# Side-chain substitutions in a minibinder against an anti-sigma factor antagonist

The target was an anti-sigma factor antagonist from a bacterium of the FCB group. Its site was a mostly helical surface, with hydrophobic side chains alongside serines and positively charged residues.

Target sequence: MNFEILKPDKNTIIFKLREKKLDATLSPELKAEFLALCQSNVKRLIIDLSQVEYCDSSGLSSLLFCERRMRENKGDVTLVGVTDKVLSLMKIARLDPLFKIAPSIDEALDSKTKK

Starting minibinder, 91 residues: GPPLTEAQLRLARALFKNMFQQAAKAGDPGLMKDVVEYMLDLAEEARNHPEVVRELVELLEESGRVLEKKQPDDPVVQEKLARIREAKARQ

Predicted starting complex, target first:
């Protein structure tokens, strides 16, 4: 799985997924990465989906797994770069209200950097 | 949001079925309960599509049996099972 992790501060993780398909081929490794990343001190997880062109139920399951972990720690998940196709799938599955959606990482950081 | 079409409702059902199966395989009863809640909400949204409602109730009954087996004494599980029975009775 191709990805990049940035940690702009101790409470914030940026996860950049460098894959075109968010599906069953990625889901086990992605869930393992989210489990390792979403420790109790992490309050903001920003997931960059700008390269993702396809998502299926396994992909949605991975996003839901991450959101649930973050919610348990009183944190939140922001998705950036979500394509219209992926957003439509999330809306069909009624998962879109669980996430903050921003057009870019910079905008996600600006609106959520308040301390 | 805008009403889902019959095809979109069936796609949502398929997505939730797979998500529930993965949560059950992972041994995550919290996620299993969340997905059952989404299925119950979808059944209400599908109320104008009787065949889809029937398909959702079948999925809910199957999922409810798996969830009850995992946590038979959980009050949240029992509340969801009651709502599944109500949905069955209405179709």

All structures and outcomes here were computed, with each verdict coming from a model's assessment of the predicted interface and none from an experiment.

At the start, binder helix 1 lay against target Ile92, Ala93 and several leucines, and reached target Ser57, Ser58 and Ser61. Helix 2 met target Leu64, Arg68, Arg94 and Leu95. Each round made one substitution in the parent, meaning the best binder design up to that point.

## The hydrophobic face and neighbouring Arg68 of the target

Round 1 put phenylalanine in place of binder Val35, and the variant scored level with the parent. Valine had only grazed target Leu64, whereas the ring rested against it, but binder Met19 lost its own contact with that leucine. One contact may simply have replaced another. Val35 stayed.

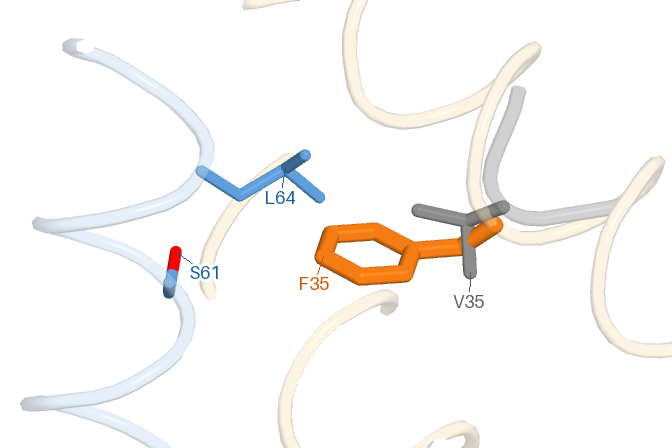
Phenylalanine in place of binder Val35 near target Ser61 and Leu64, with the old side chain gray, the new one orange and target residues blue. These views use one predicted model apiece and draw its polar contacts as dashes; only those that persist from model to model count as bonds in the text.

In round 2, threonine in place of binder Phe16 sent computed binding sharply down. The phenylalanine had covered target Ala93, and without it the model could not place the binder reliably. Alanine offers only a methyl group, so its partner probably had to supply the reach and nonpolar surface, which a short, polar threonine could not.

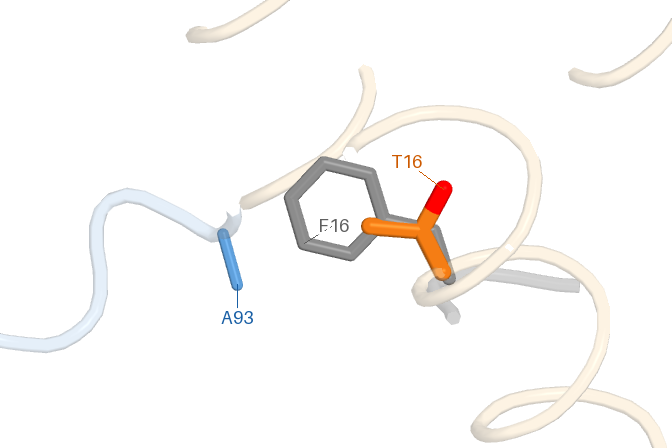
Threonine in place of binder Phe16, beside target Ala93.

Tyrosine in place of binder Ala12, in round 3, was predicted to be severely damaging. Alanine had sat against target Ile92, and the variant gave no dependable complex to inspect. A contact made by so short a side chain suggested a close approach of the helices, with little room for an aromatic ring.

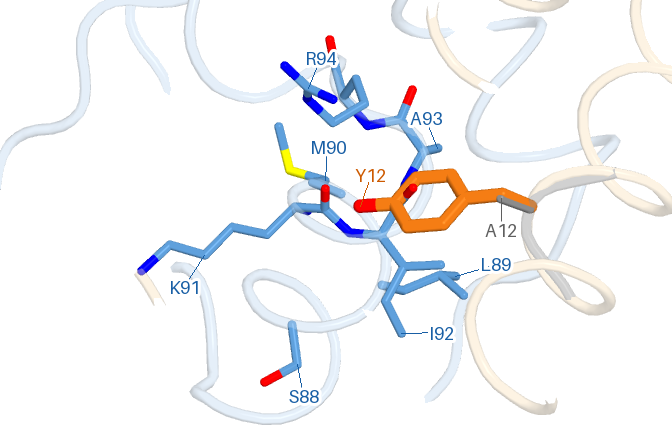
Tyrosine in place of binder Ala12, overlaid on the parent's pose, with target residues Ser88 through Arg94.

Round 4 tried arginine in place of binder Asp34, which scored far below the parent. The aspartate had formed a salt bridge with target Arg68, while the variant's position on the target was uncertain. Reversing the charge probably turned that attraction into repulsion.

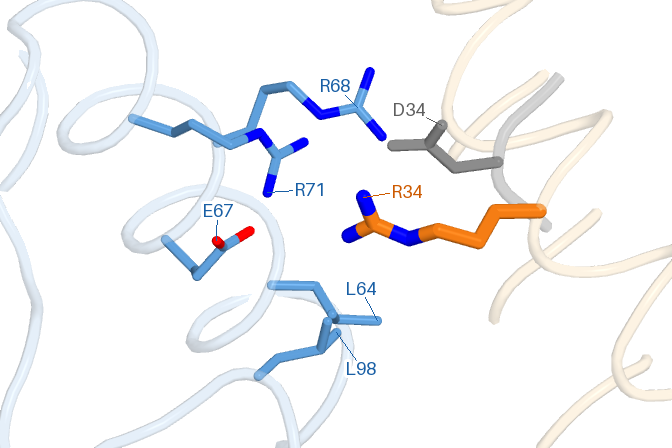
Arginine in place of binder Asp34, with target Leu64, Glu67, Arg68, Arg71 and Leu98.

With alanine in place of binder Leu15 in round 5, the design was much less likely to bind, by the model. Leucine had nestled among target Ser57, Leu60 and Leu89, and no trustworthy arrangement emerged after the substitution. Trimming it to a methyl group presumably left a hollow in a largely hydrophobic patch. The starting design remained the parent.

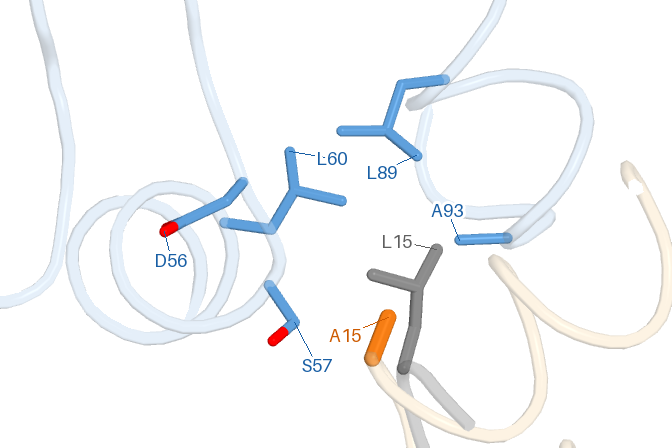
Alanine in place of binder Leu15, with target Asp56, Ser57, Leu60, Leu89 and Ala93.

Round 6 put glutamate in place of binder Gly30, and computed binding went up. Glycine had scarcely reached target Arg68, but the glutamate side chain lay against it. No salt bridge between them appeared in this structure, so the gain may have come from added contact and general charge complementarity. Glutamate also favors a helix more than glycine does. Glu30 was carried forward.

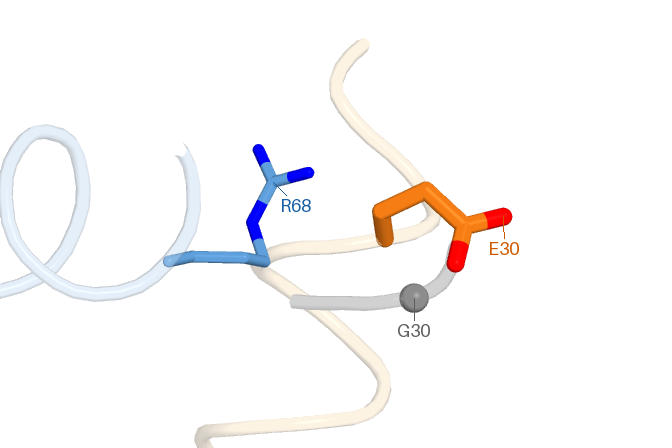
Glutamate in place of binder Gly30, beside target Arg68.

## Around target Leu64 and the serines

In round 7, tryptophan in place of binder Tyr38 scored below the parent. Both rings contacted target Leu64 and Leu95, and the differences lay elsewhere. Binder Leu11 shifted from target Ile92 to Leu89, binder Met19 lost target Leu60, and binder Glu30 came away from target Arg68. The bulkier ring seemed to disturb the seating of both helices without gaining a new partner, and it was not kept.

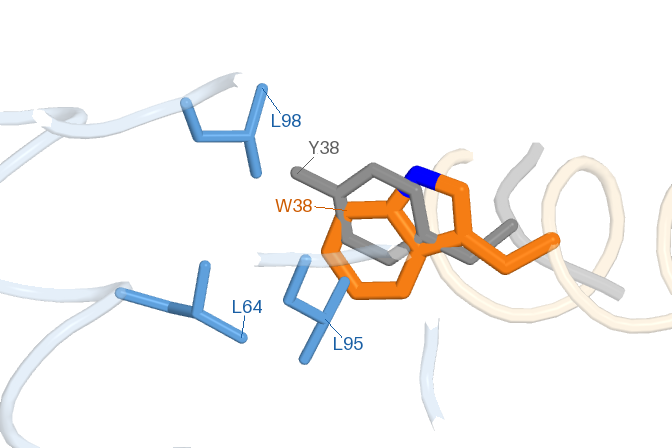
Tryptophan in place of binder Tyr38, with target Leu64, Leu95 and Leu98.

Phenylalanine in place of binder Ala23, in round 8, was predicted to be strongly advantageous. Alanine had made no consistent contact, whereas the ring settled onto target Ser61 and Leu64. Binder Gln22 gained a hydrogen bond to target Ser61, and binder Leu31 met target Phe65. Binder Glu30 formed a salt bridge with target Arg68 as binder Asp28 gave one up. The ring probably filled unused space at the interface and helped its neighbours fit. This variant, carrying Phe23 and Glu30, became the parent.

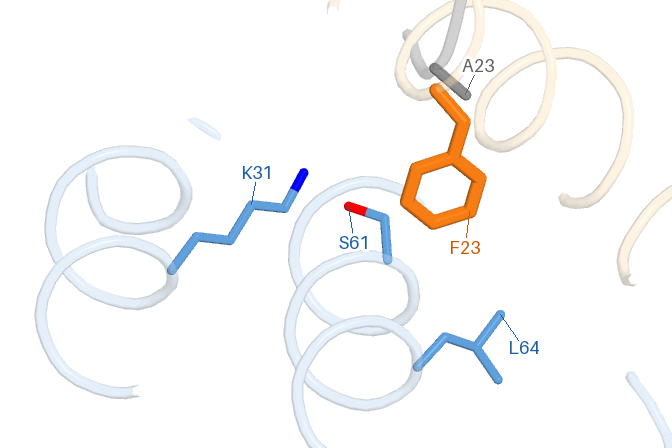
Phenylalanine in place of binder Ala23, with target Lys31, Ser61 and Leu64.

Round 9 tried asparagine in place of binder Gln22, which left computed binding about the same. The shorter amide kept the hydrogen bonds to target Ser58 and Ser61 but no longer packed against Ser58, and binder Met19 lost contact with target Ser61. Hydrogen bonding to the serines appeared to matter more than exact side-chain length. The parent kept Gln22.

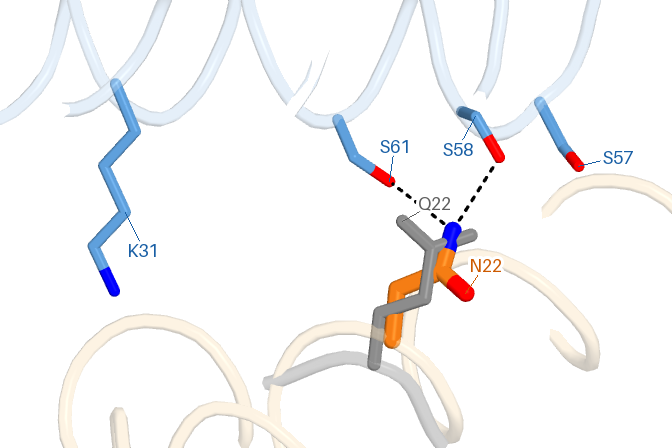
Asparagine in place of binder Gln22, with target Lys31, Ser57, Ser58 and Ser61.

## The nonpolar face of binder helix 1

With serine in place of binder Met19 in round 10, computed binding fell steeply. Methionine had stretched across target Ser57, Leu60, Ser61 and Leu95, and the model found no convincing placement for the variant. A small hydroxyl side chain probably could neither span that space nor cover the leucines.

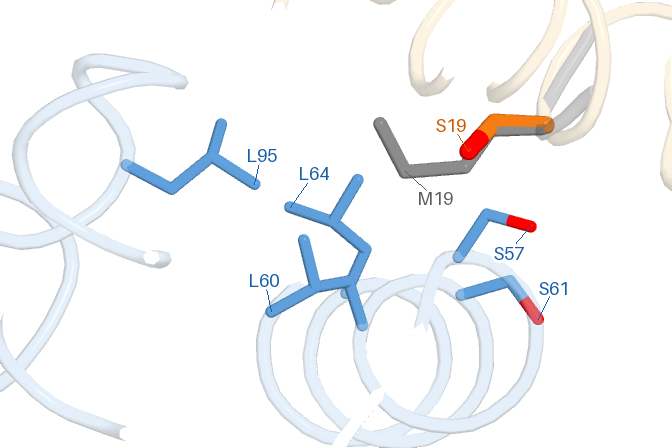
Serine in place of binder Met19, overlaid on the parent's pose, with target Ser57, Leu60, Ser61, Leu64 and Leu95.

Round 11 put aspartate in place of binder Ala12, and the variant scored far below the parent. Alanine's contact with target Ile92 gave way to an uncertain complex. Burying a carboxylate against isoleucine would strip it of water without offering a partner. Since tyrosine had also fared badly, the position seemed to need something both small and nonpolar.

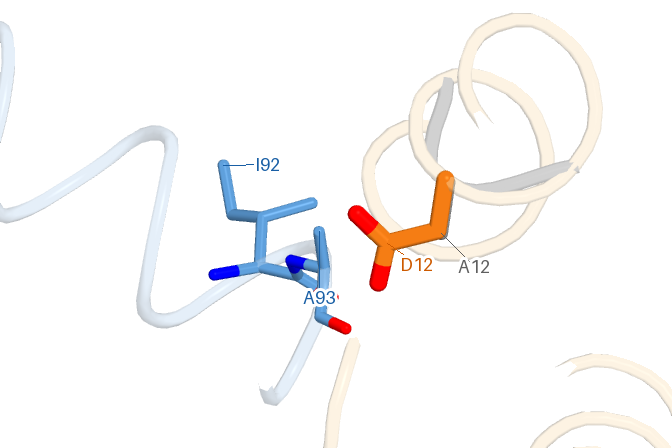
Aspartate in place of binder Ala12, overlaid on the parent's pose, with target Ile92 and Ala93.

In round 12, histidine in place of binder Met19 made the design much less likely to bind, by the model. The predicted complex was too doubtful to show whether histidine reached any of the target serines and leucines that methionine had touched. Together with the serine variant, this suggested that bulk alone was insufficient, and that methionine's flexible, nonpolar chain fitted where a rigid, polar ring did not.

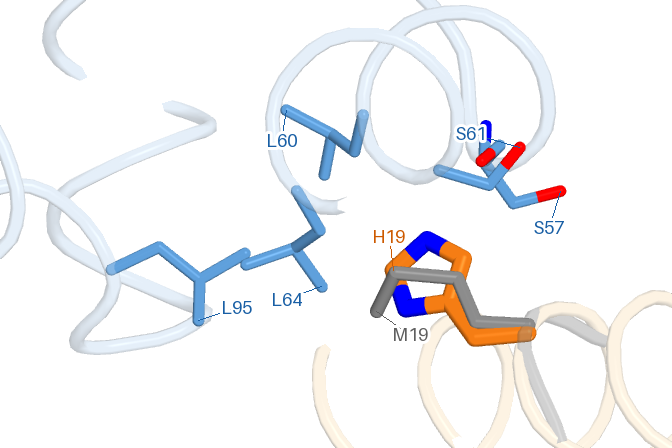
Histidine in place of binder Met19, overlaid on the parent's pose, with target Ser57, Leu60, Ser61, Leu64 and Leu95.

Leucine in place of binder Phe16, in round 13, was predicted to be damaging. Leucine only brushed target Ala93, which the ring had covered, and binder Leu4 lost its contact with target Arg94. The penalty was milder than that of threonine in an earlier parent. Hydrophobic character may therefore have preserved part of the benefit, with the rest depending on the ring's reach. The parent was unchanged.

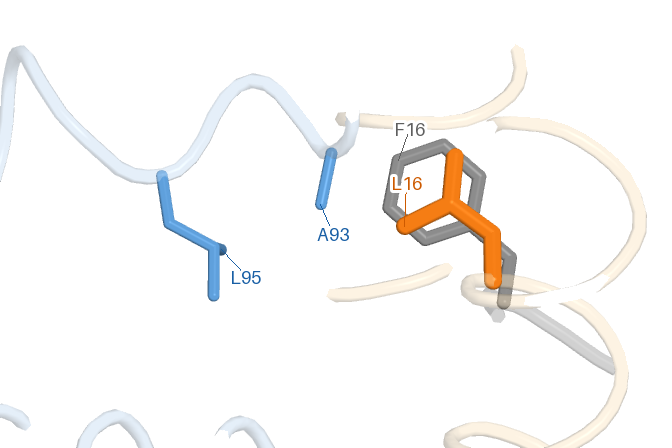
Leucine in place of binder Phe16, with target Ala93 and Leu95.

## Binder helix 2 and the target loop at Arg94

Round 14 tried arginine in place of binder Tyr38, which scored above the parent. Tyrosine had rested on target Leu64 and Leu95. Arginine instead lay along target Arg94, Leu95 and Leu98 and made a hydrogen bond to the backbone of Arg94. Binder Asp41 gained a salt bridge with target Arg94, binder Gln22 a hydrogen bond to target Ser57, and binder Asp34 a contact with target Leu64. In exchange, binder Leu4, Met19 and Phe23 lost contact with target Arg94, Ser61 and Leu64, respectively.

Charge alone would have argued against an arginine beside another arginine. Its long aliphatic stem can cover leucines, however, while its tip donates a hydrogen bond to a backbone carbonyl. That combination plausibly suited the loop better than either aromatic ring had. Arg38 joined Phe23 and Glu30 in the parent.

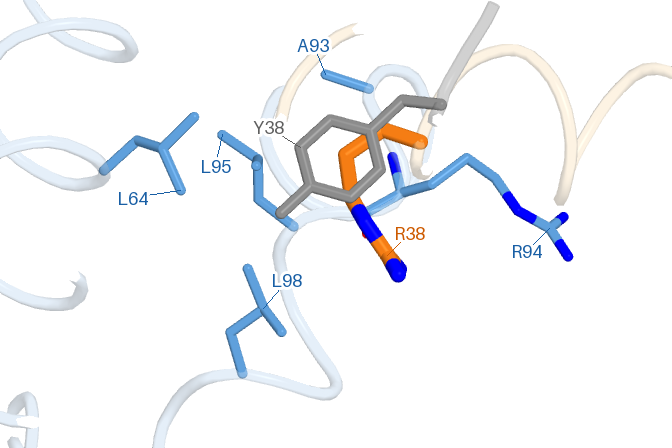
Arginine in place of binder Tyr38, with target Leu64, Ala93, Arg94, Leu95 and Leu98.

In round 15, valine in place of binder Leu42 was predicted to be tolerated, with no clear gain or loss. Both side chains lay against target Arg94. The hydrogen bond from binder Gln22 to target Ser57 and the salt bridge from binder Asp41 to target Arg94 both disappeared, which suggested that neither was essential. Leu42 was retained.

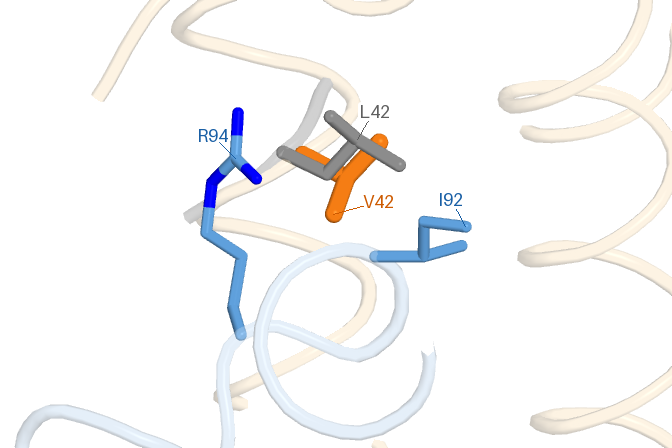
Valine in place of binder Leu42, with target Ile92 and Arg94.

With glutamate in place of binder Asp41 in round 16, the design was about as likely to bind as the parent, by the model. Aspartate's salt bridge with target Arg94 dwindled to a glancing contact for glutamate. That arginine had another acidic partner in binder Glu45, which may have made the bridge dispensable. Asp41 stayed.

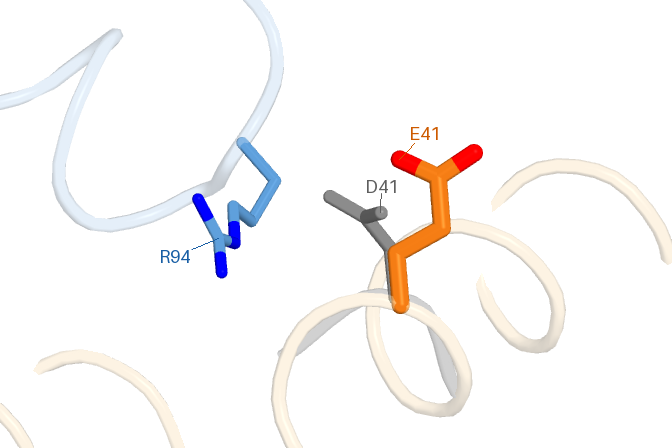
Glutamate in place of binder Asp41, beside target Arg94.

Round 17 put aspartate in place of binder Glu45, and computed binding held roughly steady. The shorter acid preserved the salt bridge with target Arg94 and also packed against it. A flexible arginine on a loop could probably meet a carboxylate at either distance. The parent kept Glu45.

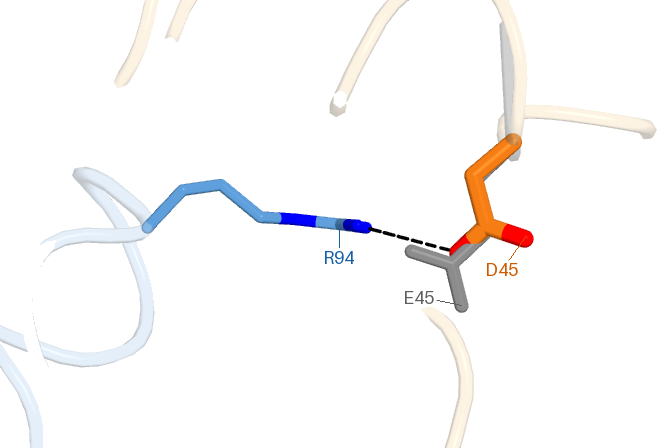
Aspartate in place of binder Glu45, beside target Arg94.

## The interface as a whole

The highest-ranked design in the series had phenylalanine in place of Ala23, glutamate in place of Gly30 and arginine in place of Tyr38. It scored far above the starting binder, and its interface was predicted with confidence.

Final sequence: GPPLTEAQLRLARALFKNMFQQFAKAGDPELMKDVVERMLDLAEEARNHPEVVRELVELLEESGRVLEKKQPDDPVVQEKLARIREAKARQ

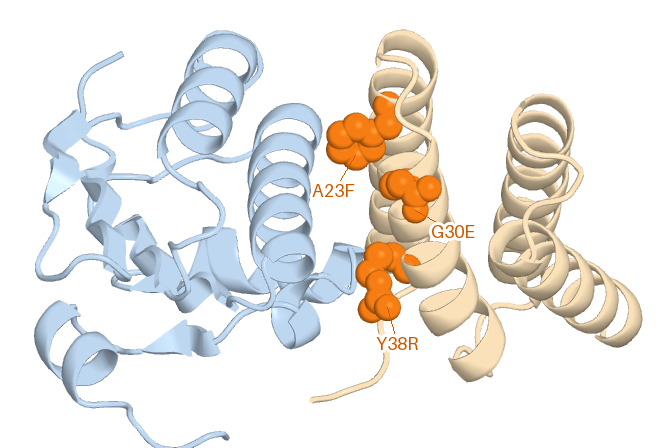
The whole final complex, with the target pale blue, the binder pale orange and the substituted binder side chains Phe23, Glu30 and Arg38 as orange spheres.

On binder helix 1, the predictions favored nonpolar side chains sized to the surface opposite them. These were a small Ala12 against target Ile92, Leu15 against target Leu60 and Leu89, an aromatic Phe16 over target Ala93, and a flexible Met19 reaching target Leu60 and Leu64. Near the target serines, they favored phenylalanine at binder position 23 and accepted an amide of either length at 22.

On binder helix 2, they favored acids at positions 30 and 34 facing target Arg68, with binder Leu31 covering target Leu64 and Phe65. Arginine was preferred at binder position 38, where it combined leucine packing with a backbone hydrogen bond. Binder positions 41, 42 and 45 around target Arg94 each tolerated a conservative substitution, and position 35 accepted phenylalanine without benefit.

By the model, the things to avoid in the binder were bulk or negative charge at position 12, smaller side chains at 15 and 16, polar replacements at 19, positive charge at 34 and tryptophan at 38.